# Fitting a minibinder to a DUF4142 domain-containing protein

A surface that mixes greasy and charged groups makes competing demands on a binder. On this target, a DUF4142 domain-containing protein, a largely helical site sets methionines and alanines among lysines and an arginine. A partner has to cover the nonpolar parts without stranding charges away from water.

Target sequence: MKLHTHSLRVTGLALLLSMATVSAYAASPASFVENASAKGMAEIQTSQLAMDKSQSDDIKSFAQMMITDHTDANQKLGAIATGLNLKTASDAEMMDKAKKMILQYRDGSFDKAYAANQVKAHQQTIKLFQDEIKTSQTPELTAFAKETLPKLQDHLMMAKQLQAKYDK

Starting binder sequence: LDFSIVLDPEDIRELMKIFRKYAETSDNPEIRRKFVRIDELYRRGEQESEEFKRLMLDLIRLVAAEMEKEAAEAQ

A model of the two together, with the target as the first chain:
Amino acid sequence: MKLHTHSLRVTGLALLLSMATVSAYAASPASFVENASAKGMAEIQTSQLAMDKSQSDDIKSFAQMMITDHTDANQKLGAIATGLNLKTASDAEMMDKAKKMILQYRDGSFDKAYAANQVKAHQQTIKLFQDEIKTSQTPELTAFAKETLPKLQDHLMMAKQLQAKYDK
Amino acid sequence: LDFSIVLDPEDIRELMKIFRKYAETSDNPEIRRKFVRIDELYRRGEQESEEFKRLMLDLIRLVAAEMEKEAAEAQ
């Protein structure tokens, strides 16, 4: 006599799914310092390339603002990192080469590629800073992220205006 | 090093196109050899592996050197 019917094997899976929701926001202070400094250096380097390659006054004006503002932000972050005995990115140089390679290799307008790059780069940096604010593990880093985020949002708005102009 | 923060999937896709071009045209056999291996890993979805990341760094360095050589020859 068979008494076995379908047994529901969902209980163990449901527990695993609950455990798998461990926060993806568990970035360490060291991780934020390293990633934020790498993002800032990439902005400085790609915007220096734009100063060299673009003939458009609005692209060069934006690129100069990126160099100025991200240099200032990275200096502030570096001072905080020193006070916390944390390191800024040591391997950013190779990633800068990769970003420049992508920009230089693209067929078509440099200005179009740069504007699209700036939109994506700032969206990624904004997310990184928003995640730091949500995690809020280290007061000095959280304060830096809150102070800097409005400027990153202004940069994104300007980058989107450039993208819309040069997408034609 | 967190590649996903700096090099997203679109960036990796663009770099793979560049590497393929130089693997086909460069006279540096190291570029072709490393590209064959990284392309195999890429097709298998192993972008998170240490081998993929190491090959990515190697190819960035080697192809950047080729681009500089081409720029010098084009003057």

The binder, 75 residues long, meets the site with its N-terminal loop and helices 1 and 3. All structures and binding effects here are computed by a model, not measured. Each mutant is made from and compared with the incumbent, the best design so far, and every swap is in the binder.

## The N-terminal loop and helix 3

The first mutant combines Leu1Arg, Asp8Tyr and Ile60Tyr. In the loop, Leu1 grazes target Asp91 and Met95, while Asp8 forms a salt bridge with target Lys120 and a hydrogen bond with Gln124. Ile60, in helix 3, rests on target Met94 and Ala98. This mutant is predicted to bind far less avidly than the incumbent. It yields no reliable complex, so there are no new contacts to read and no swap can be singled out.

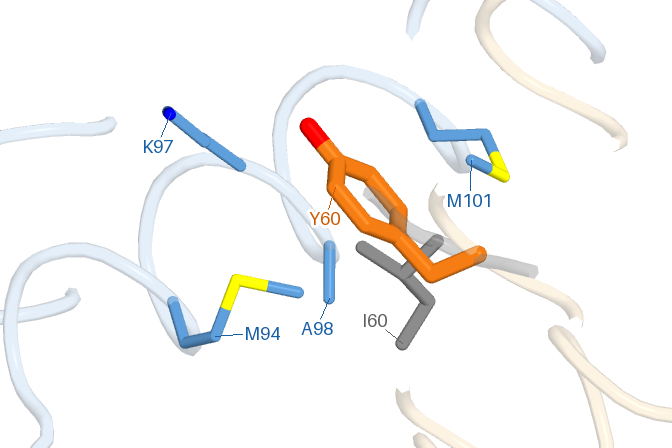
Ile60Tyr beside target Met94 and Ala98, with the old side chain gray, the new one orange and target residues blue. Here and below, any dashes link polar atoms that lie close in one sampled model; some don't hold up in repeat predictions, and the text doesn't count them.

Leu1Arg comes next with Leu57Ala, which shortens a helix 3 residue that brushes target Met94 and Met95. Together, the swaps decrease predicted affinity, and the binder's placement is uncertain. Each removes a leucine near the methionines, so lost nonpolar cover is a possible cause.

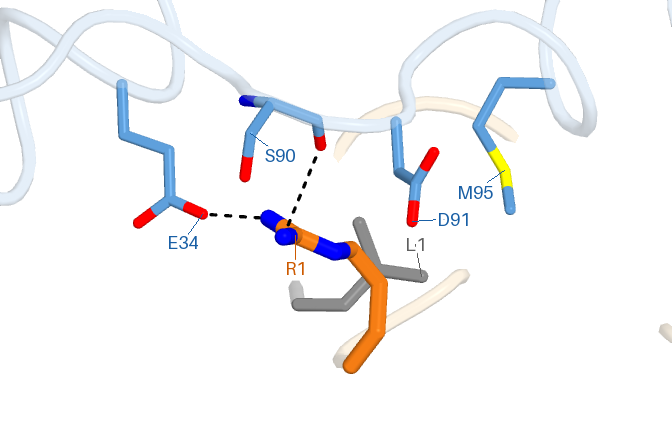
Leu1Arg near target Glu34, Asp91 and Met95.

Ile60Tyr and Met67Trp put aromatic rings on helix 3, where Ile60 covers target Met94 and Ala98 and Met67 touches target Met101. The pair appears detrimental to predicted binding, again without a dependable structure. Both mutants carrying Tyr60 lose, which casts suspicion on it without isolating it. The starting design remains the incumbent.

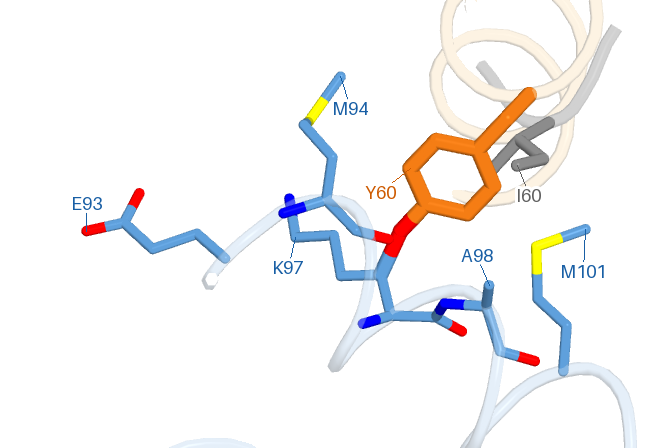
Ile60Tyr among target Met94, Lys97, Ala98 and Met101.

## Around target Arg106 and Lys120

Asp8Trp replaces the aspartate paired with target Lys120 and Gln124, while Glu14Asp shortens a helix 1 residue lying against target Ile102. For this mutant, the predicted result is a gain in binding, and it becomes the incumbent.

Trp8 spreads over target Asn117, Lys120, Ala121 and Gln124, still hydrogen bonding to the last. Asp14 meets target Tyr105 and forms a salt bridge with Arg106. Nearby charges change partners: binder Asp11 trades target Lys120 for Arg106, and binder Glu10 lets go of Arg106. A broad indole ring can cover the hydrocarbon stems of polar side chains, which may repay the lost salt bridge, but the swaps share the credit.

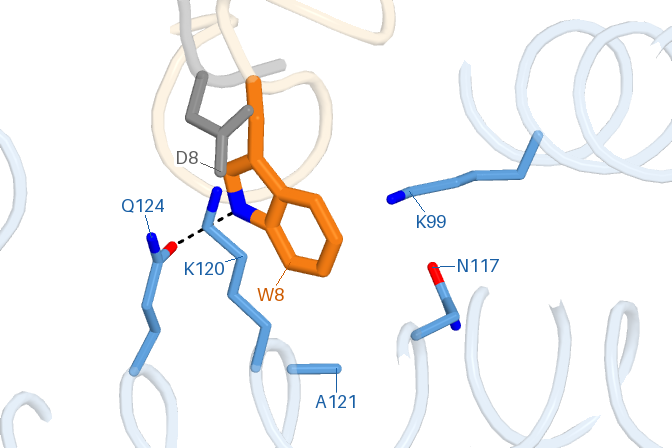
Asp8Trp beside target Asn117, Lys120, Ala121 and Gln124.

Leu1Met, Trp8Asp and Asp14Arg alter the leucine now touching target Glu34 and Asp91, the ring over target Lys120 and the acid paired with target Arg106. With these swaps, the binder is expected to end up binding much worse. Met1 contacts target Ala38, Asp91 and Met95, and Asp8 resumes its original contacts. Arg14 hydrogen bonds to the backbone of target Ile102 and Tyr105, but the bridges from binder positions 11 and 14 to Arg106 are gone. Losing the ring and placing like charges together could both contribute.

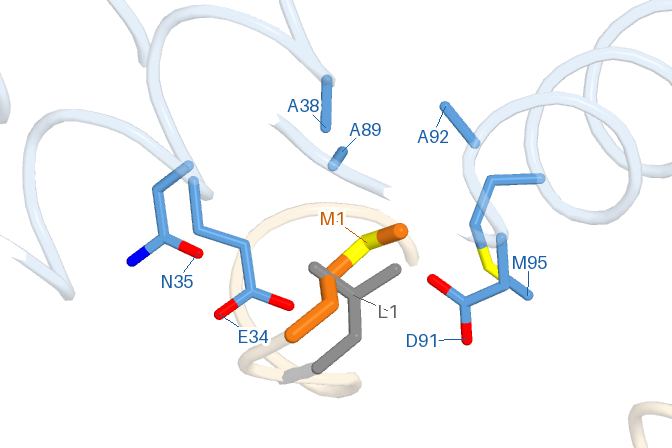
Leu1Met near target Glu34, Ala38, Asp91 and Met95.

## Contacts at target Lys39 and Met101

Ser4Ala and Ile5Tyr lie in the loop. Ser4 just reaches target Gln124, and Ile5 lies against target Asn35 and Lys39, with a backbone hydrogen bond to Lys39. The mutant should, by prediction, bind far less avidly than the incumbent, and is dropped. Tyr5 retains those contacts and adds target Leu128, while Ala4 makes a backbone hydrogen bond to Gln124. However, binder Leu1, Val6 and Leu7 lose their packing on target Asp91, Lys99 and Ala98, respectively. The new contacts may come at the price of a poorly seated loop.

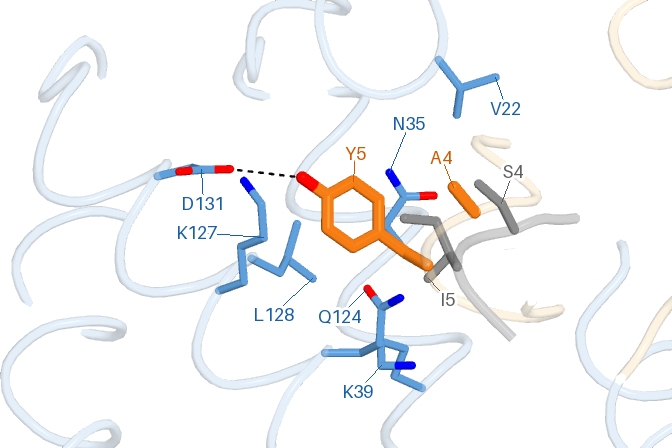
Ile5Tyr and Ser4Ala with target Asn35, Lys39, Gln124 and Leu128.

Met67Phe changes only the helix 3 methionine that touches target Met101. This swap increases predicted affinity and is carried forward. Phe67 keeps Met101 and extends to target Gln104, although binder Val63 loses touch with Met101. Aromatic rings pack well against methionine sulfur, and a rigid ring gives up less freedom on binding than a flexible chain, which plausibly explains the gain.

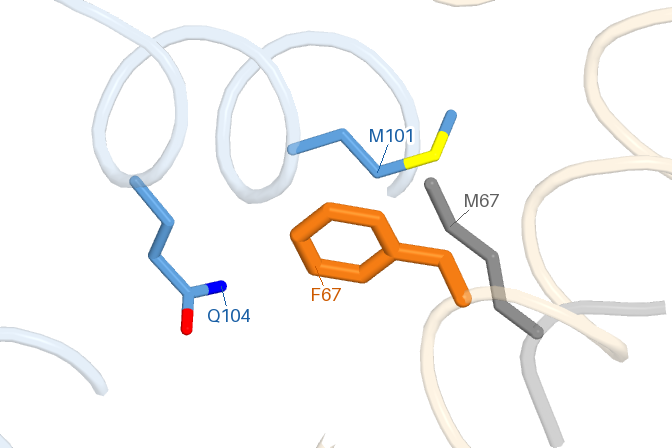
Met67Phe beside target Met101 and Gln104.

Asp14Ile, Ala64Ile and Phe67Met change the acid at target Tyr105 and Arg106, along with two helix 3 residues resting on target Met101. In the model, the combination appears severely detrimental to binding, and no credible arrangement emerges. It removes a charge partner and a favorable ring, and may also crowd Met101.

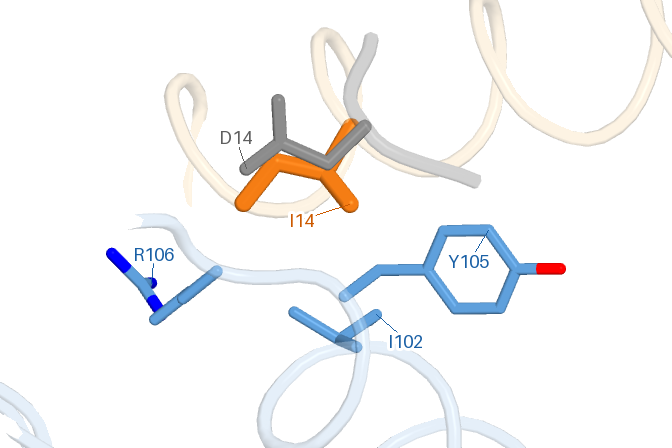
Asp14Ile near target Ile102, Tyr105 and Arg106.

The next mutant carries Ile5Ser, Trp8Asp and Leu15Trp. Ile5 sits on target Asn35 and Lys39, Trp8 covers the patch around target Ala121, and Leu15, in helix 1, contacts target Ala98 and Ile102. The computed result is a large loss of binding relative to the incumbent. With no trustworthy complex, lost loop packing cannot be told apart from overfilling at position 15.

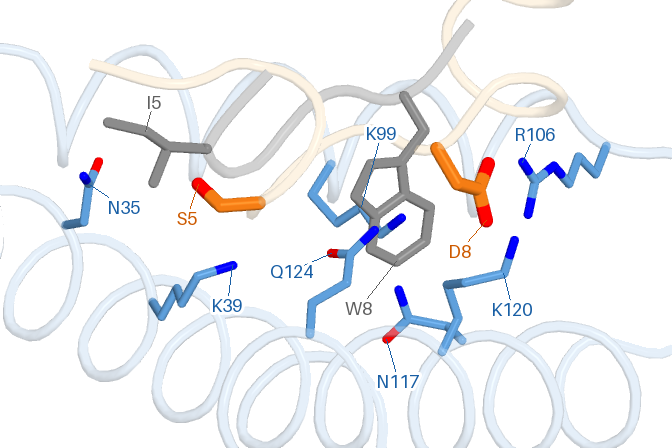
Trp8Asp and Ile5Ser near target Asn35, Lys39, Lys120 and Gln124.

Ile5Glu, made alone, puts an acid where isoleucine meets target Asn35 and Lys39. The binder is predicted to end up binding worse, so the swap is set aside. Glu5 keeps the backbone hydrogen bond and forms a salt bridge with Lys39, but no longer packs against it, and binder Val6 slips off target Ala42. An exposed salt bridge competes with water and, in this setting, may not repay the lost packing.

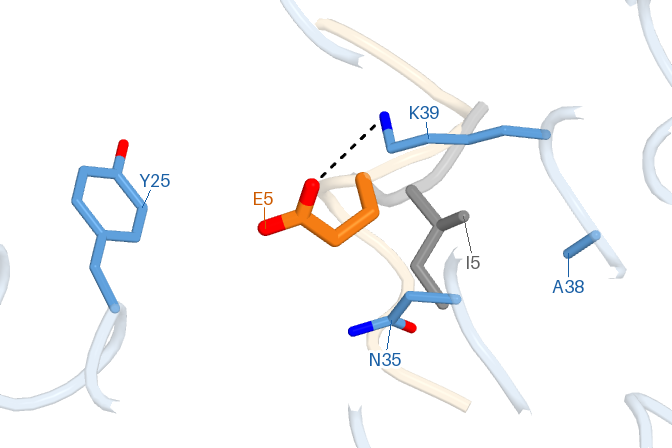
Ile5Glu beside target Asn35 and Lys39.

## Along the target's nonpolar strip

Asp14Gln neutralizes the partner of target Arg106, and Ile60Arg puts a charge in place of the isoleucine on target Met94 and Ala98. This mutant is expected to bind much less avidly than the incumbent, and its position on the target is unresolved. Glutamine cannot form a salt bridge and arginine is costly to bury, so either could be responsible.

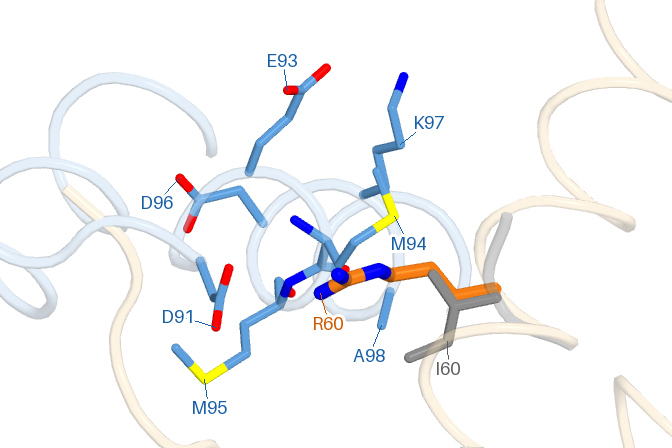
Ile60Arg near target Met94, Lys97 and Ala98, with the mutant laid onto the earlier design's pose.

Ile5Glu returns with Val6Ile and Phe67Trp. Beforehand, Ile5 touches target Asn35 and Lys39, Val6 touches target Ala42 and Met95 and hydrogen bonds through the backbone to Lys99, and Phe67 covers target Met101 and Gln104. These swaps increase predicted affinity, and all three enter the incumbent.

Ile6 keeps valine's contacts and also packs against target Ala38, Lys39 and Lys99. Glu5 now both pairs with Lys39 and packs on it, while Trp67 covers the same residues as phenylalanine. Since Ile5Glu loses alone, the gain seems to need one or both companions, perhaps because Ile6 seats the loop more fully. Trp67 also occurs in an earlier losing mutant, a reminder that a combination's fate does not settle the worth of each swap.

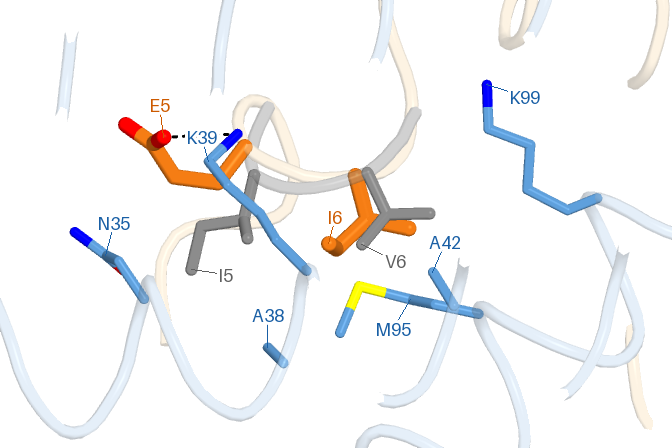
Val6Ile and Ile5Glu among target Asn35, Ala38, Lys39, Ala42, Met95 and Lys99.

Leu15Ala trims the helix 1 side chain spanning target Ala98 and Ile102. It appears strongly detrimental to predicted binding and is discarded. Ala15 reaches only Ile102. Some contacts form elsewhere, but binder Ile6 loses its packing on target Lys99, Ala64 leaves target Met101, and Glu68 loses a salt bridge to target Lys97. Leucine probably fills the space over the small Ala98 and steadies the surrounding fit.

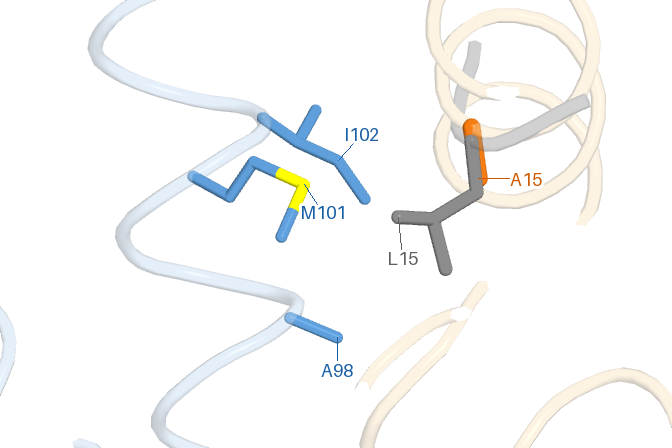
Leu15Ala beside target Ala98, Met101 and Ile102.

Leu1Met is now tried alone, with Leu1 nestled among target Glu34, Ala38, Ala92 and Met95. The predicted result is a steep loss of binding relative to the incumbent. Met1 keeps Ala38 and Met95, adds target Asp91 and makes a backbone hydrogen bond to Glu34, but gives up packing on Glu34 and Ala92. Binder Leu7 also leaves target Ala98. Branched leucine may fit better, though these modest shifts do not fully explain so large a drop.

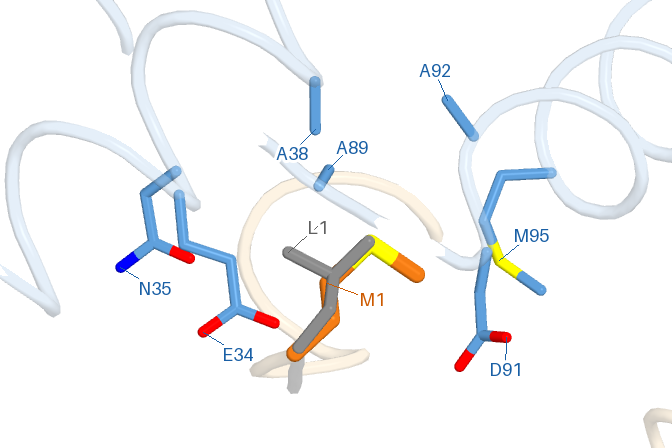
Leu1Met among target Glu34, Ala38, Asp91, Ala92 and Met95.

Trp8Asn and Trp67Met replace the rings lying over target Asn117, Lys120, Ala121 and Gln124 and over target Met101 and Gln104. In the model, the binder ends up binding far worse, with no convincing docked structure. This fits a role for aromatic cover at these patches without apportioning the loss.

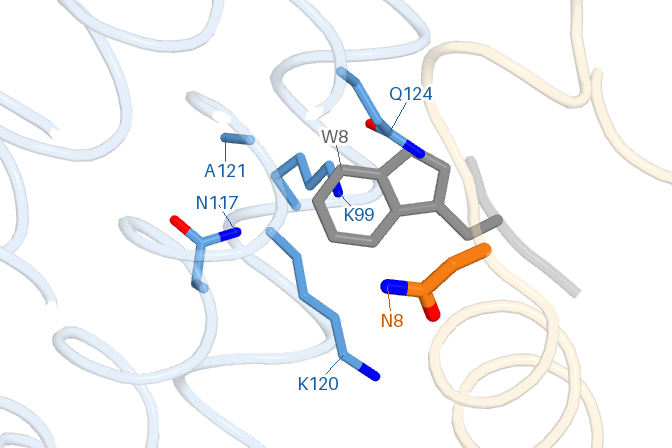
Trp8Asn near target Asn117, Lys120, Ala121 and Gln124.

Phe3Ile, Ile6Tyr and Ile60Val alter Phe3 on target Met95, Ile6 between target Lys39 and Lys99, and Ile60 on target Met94 and Ala98. The prediction is that this mutant should bind far less avidly than the incumbent. No reliable complex is found, so crowding by Tyr6 and thinner packing at positions 3 and 60 remain conjectures.

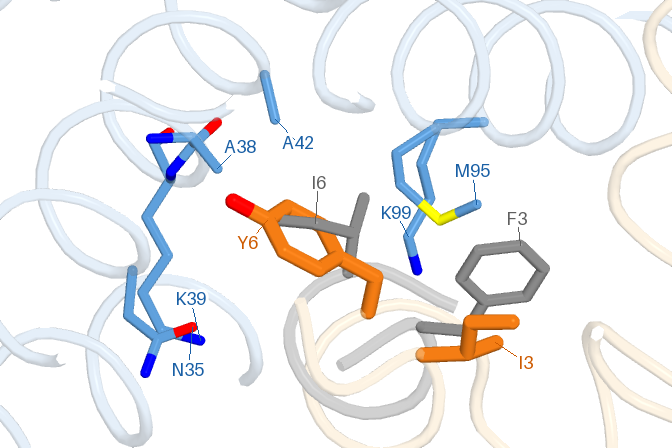
Ile6Tyr and Phe3Ile near target Ala38, Lys39, Ala42, Met95 and Lys99.

## What the site asks of a binder

The best design carries Ile5Glu, Val6Ile, Asp8Trp, Glu14Asp and Met67Trp. It has a confidently modelled interface and is predicted to bind far better than the starting design.

Final binder sequence: LDFSEILWPEDIRDLMKIFRKYAETSDNPEIRRKFVRIDELYRRGEQESEEFKRLMLDLIRLVAAEWEKEAAEAQ

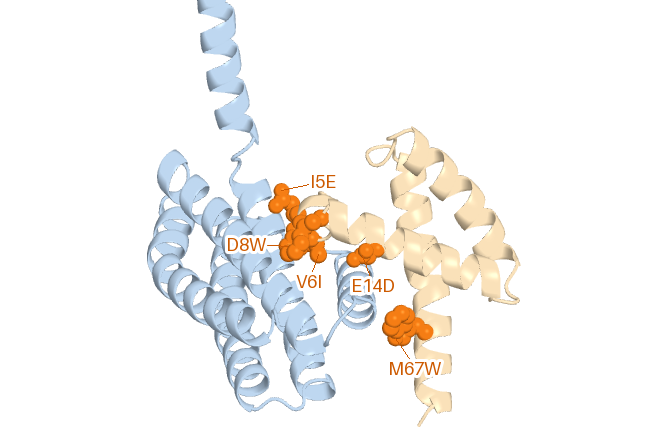
The final complex, with the target pale blue, the binder pale orange and side chains that differ from the start as orange spheres.

The predictions favor closely fitted nonpolar side chains along target Met94, Met95, Ala98, Met101 and Ile102. Single swaps support leucine at binder positions 1 and 15 and an aromatic ring at 67. Binder Phe3, Leu7, Ile18 and Ile60 complete this cover, and Ile6 both packs and makes a backbone hydrogen bond to target Lys99, though none is tested alone.

Around that strip, the favored design lays binder Trp8 across the target's Lys120 and Ala121 patch and offers acids to the basic residues. Binder Asp11 and Asp14 meet target Arg106, Glu10 meets target Lys120, and Glu68 meets target Lys97. Binder Glu5, facing target Lys39, is favored only in company with Ile6 and Trp67.

The predictions argue against shrinking Leu15, exchanging Leu1 for methionine or returning position 67 to methionine. On the weaker evidence of combined swaps, they also discourage removing the ring at 8 or the acid at 14, and putting tyrosine or arginine at 60. A new salt bridge or hydrogen bond is no assurance of better predicted binding when nearby packing is lost.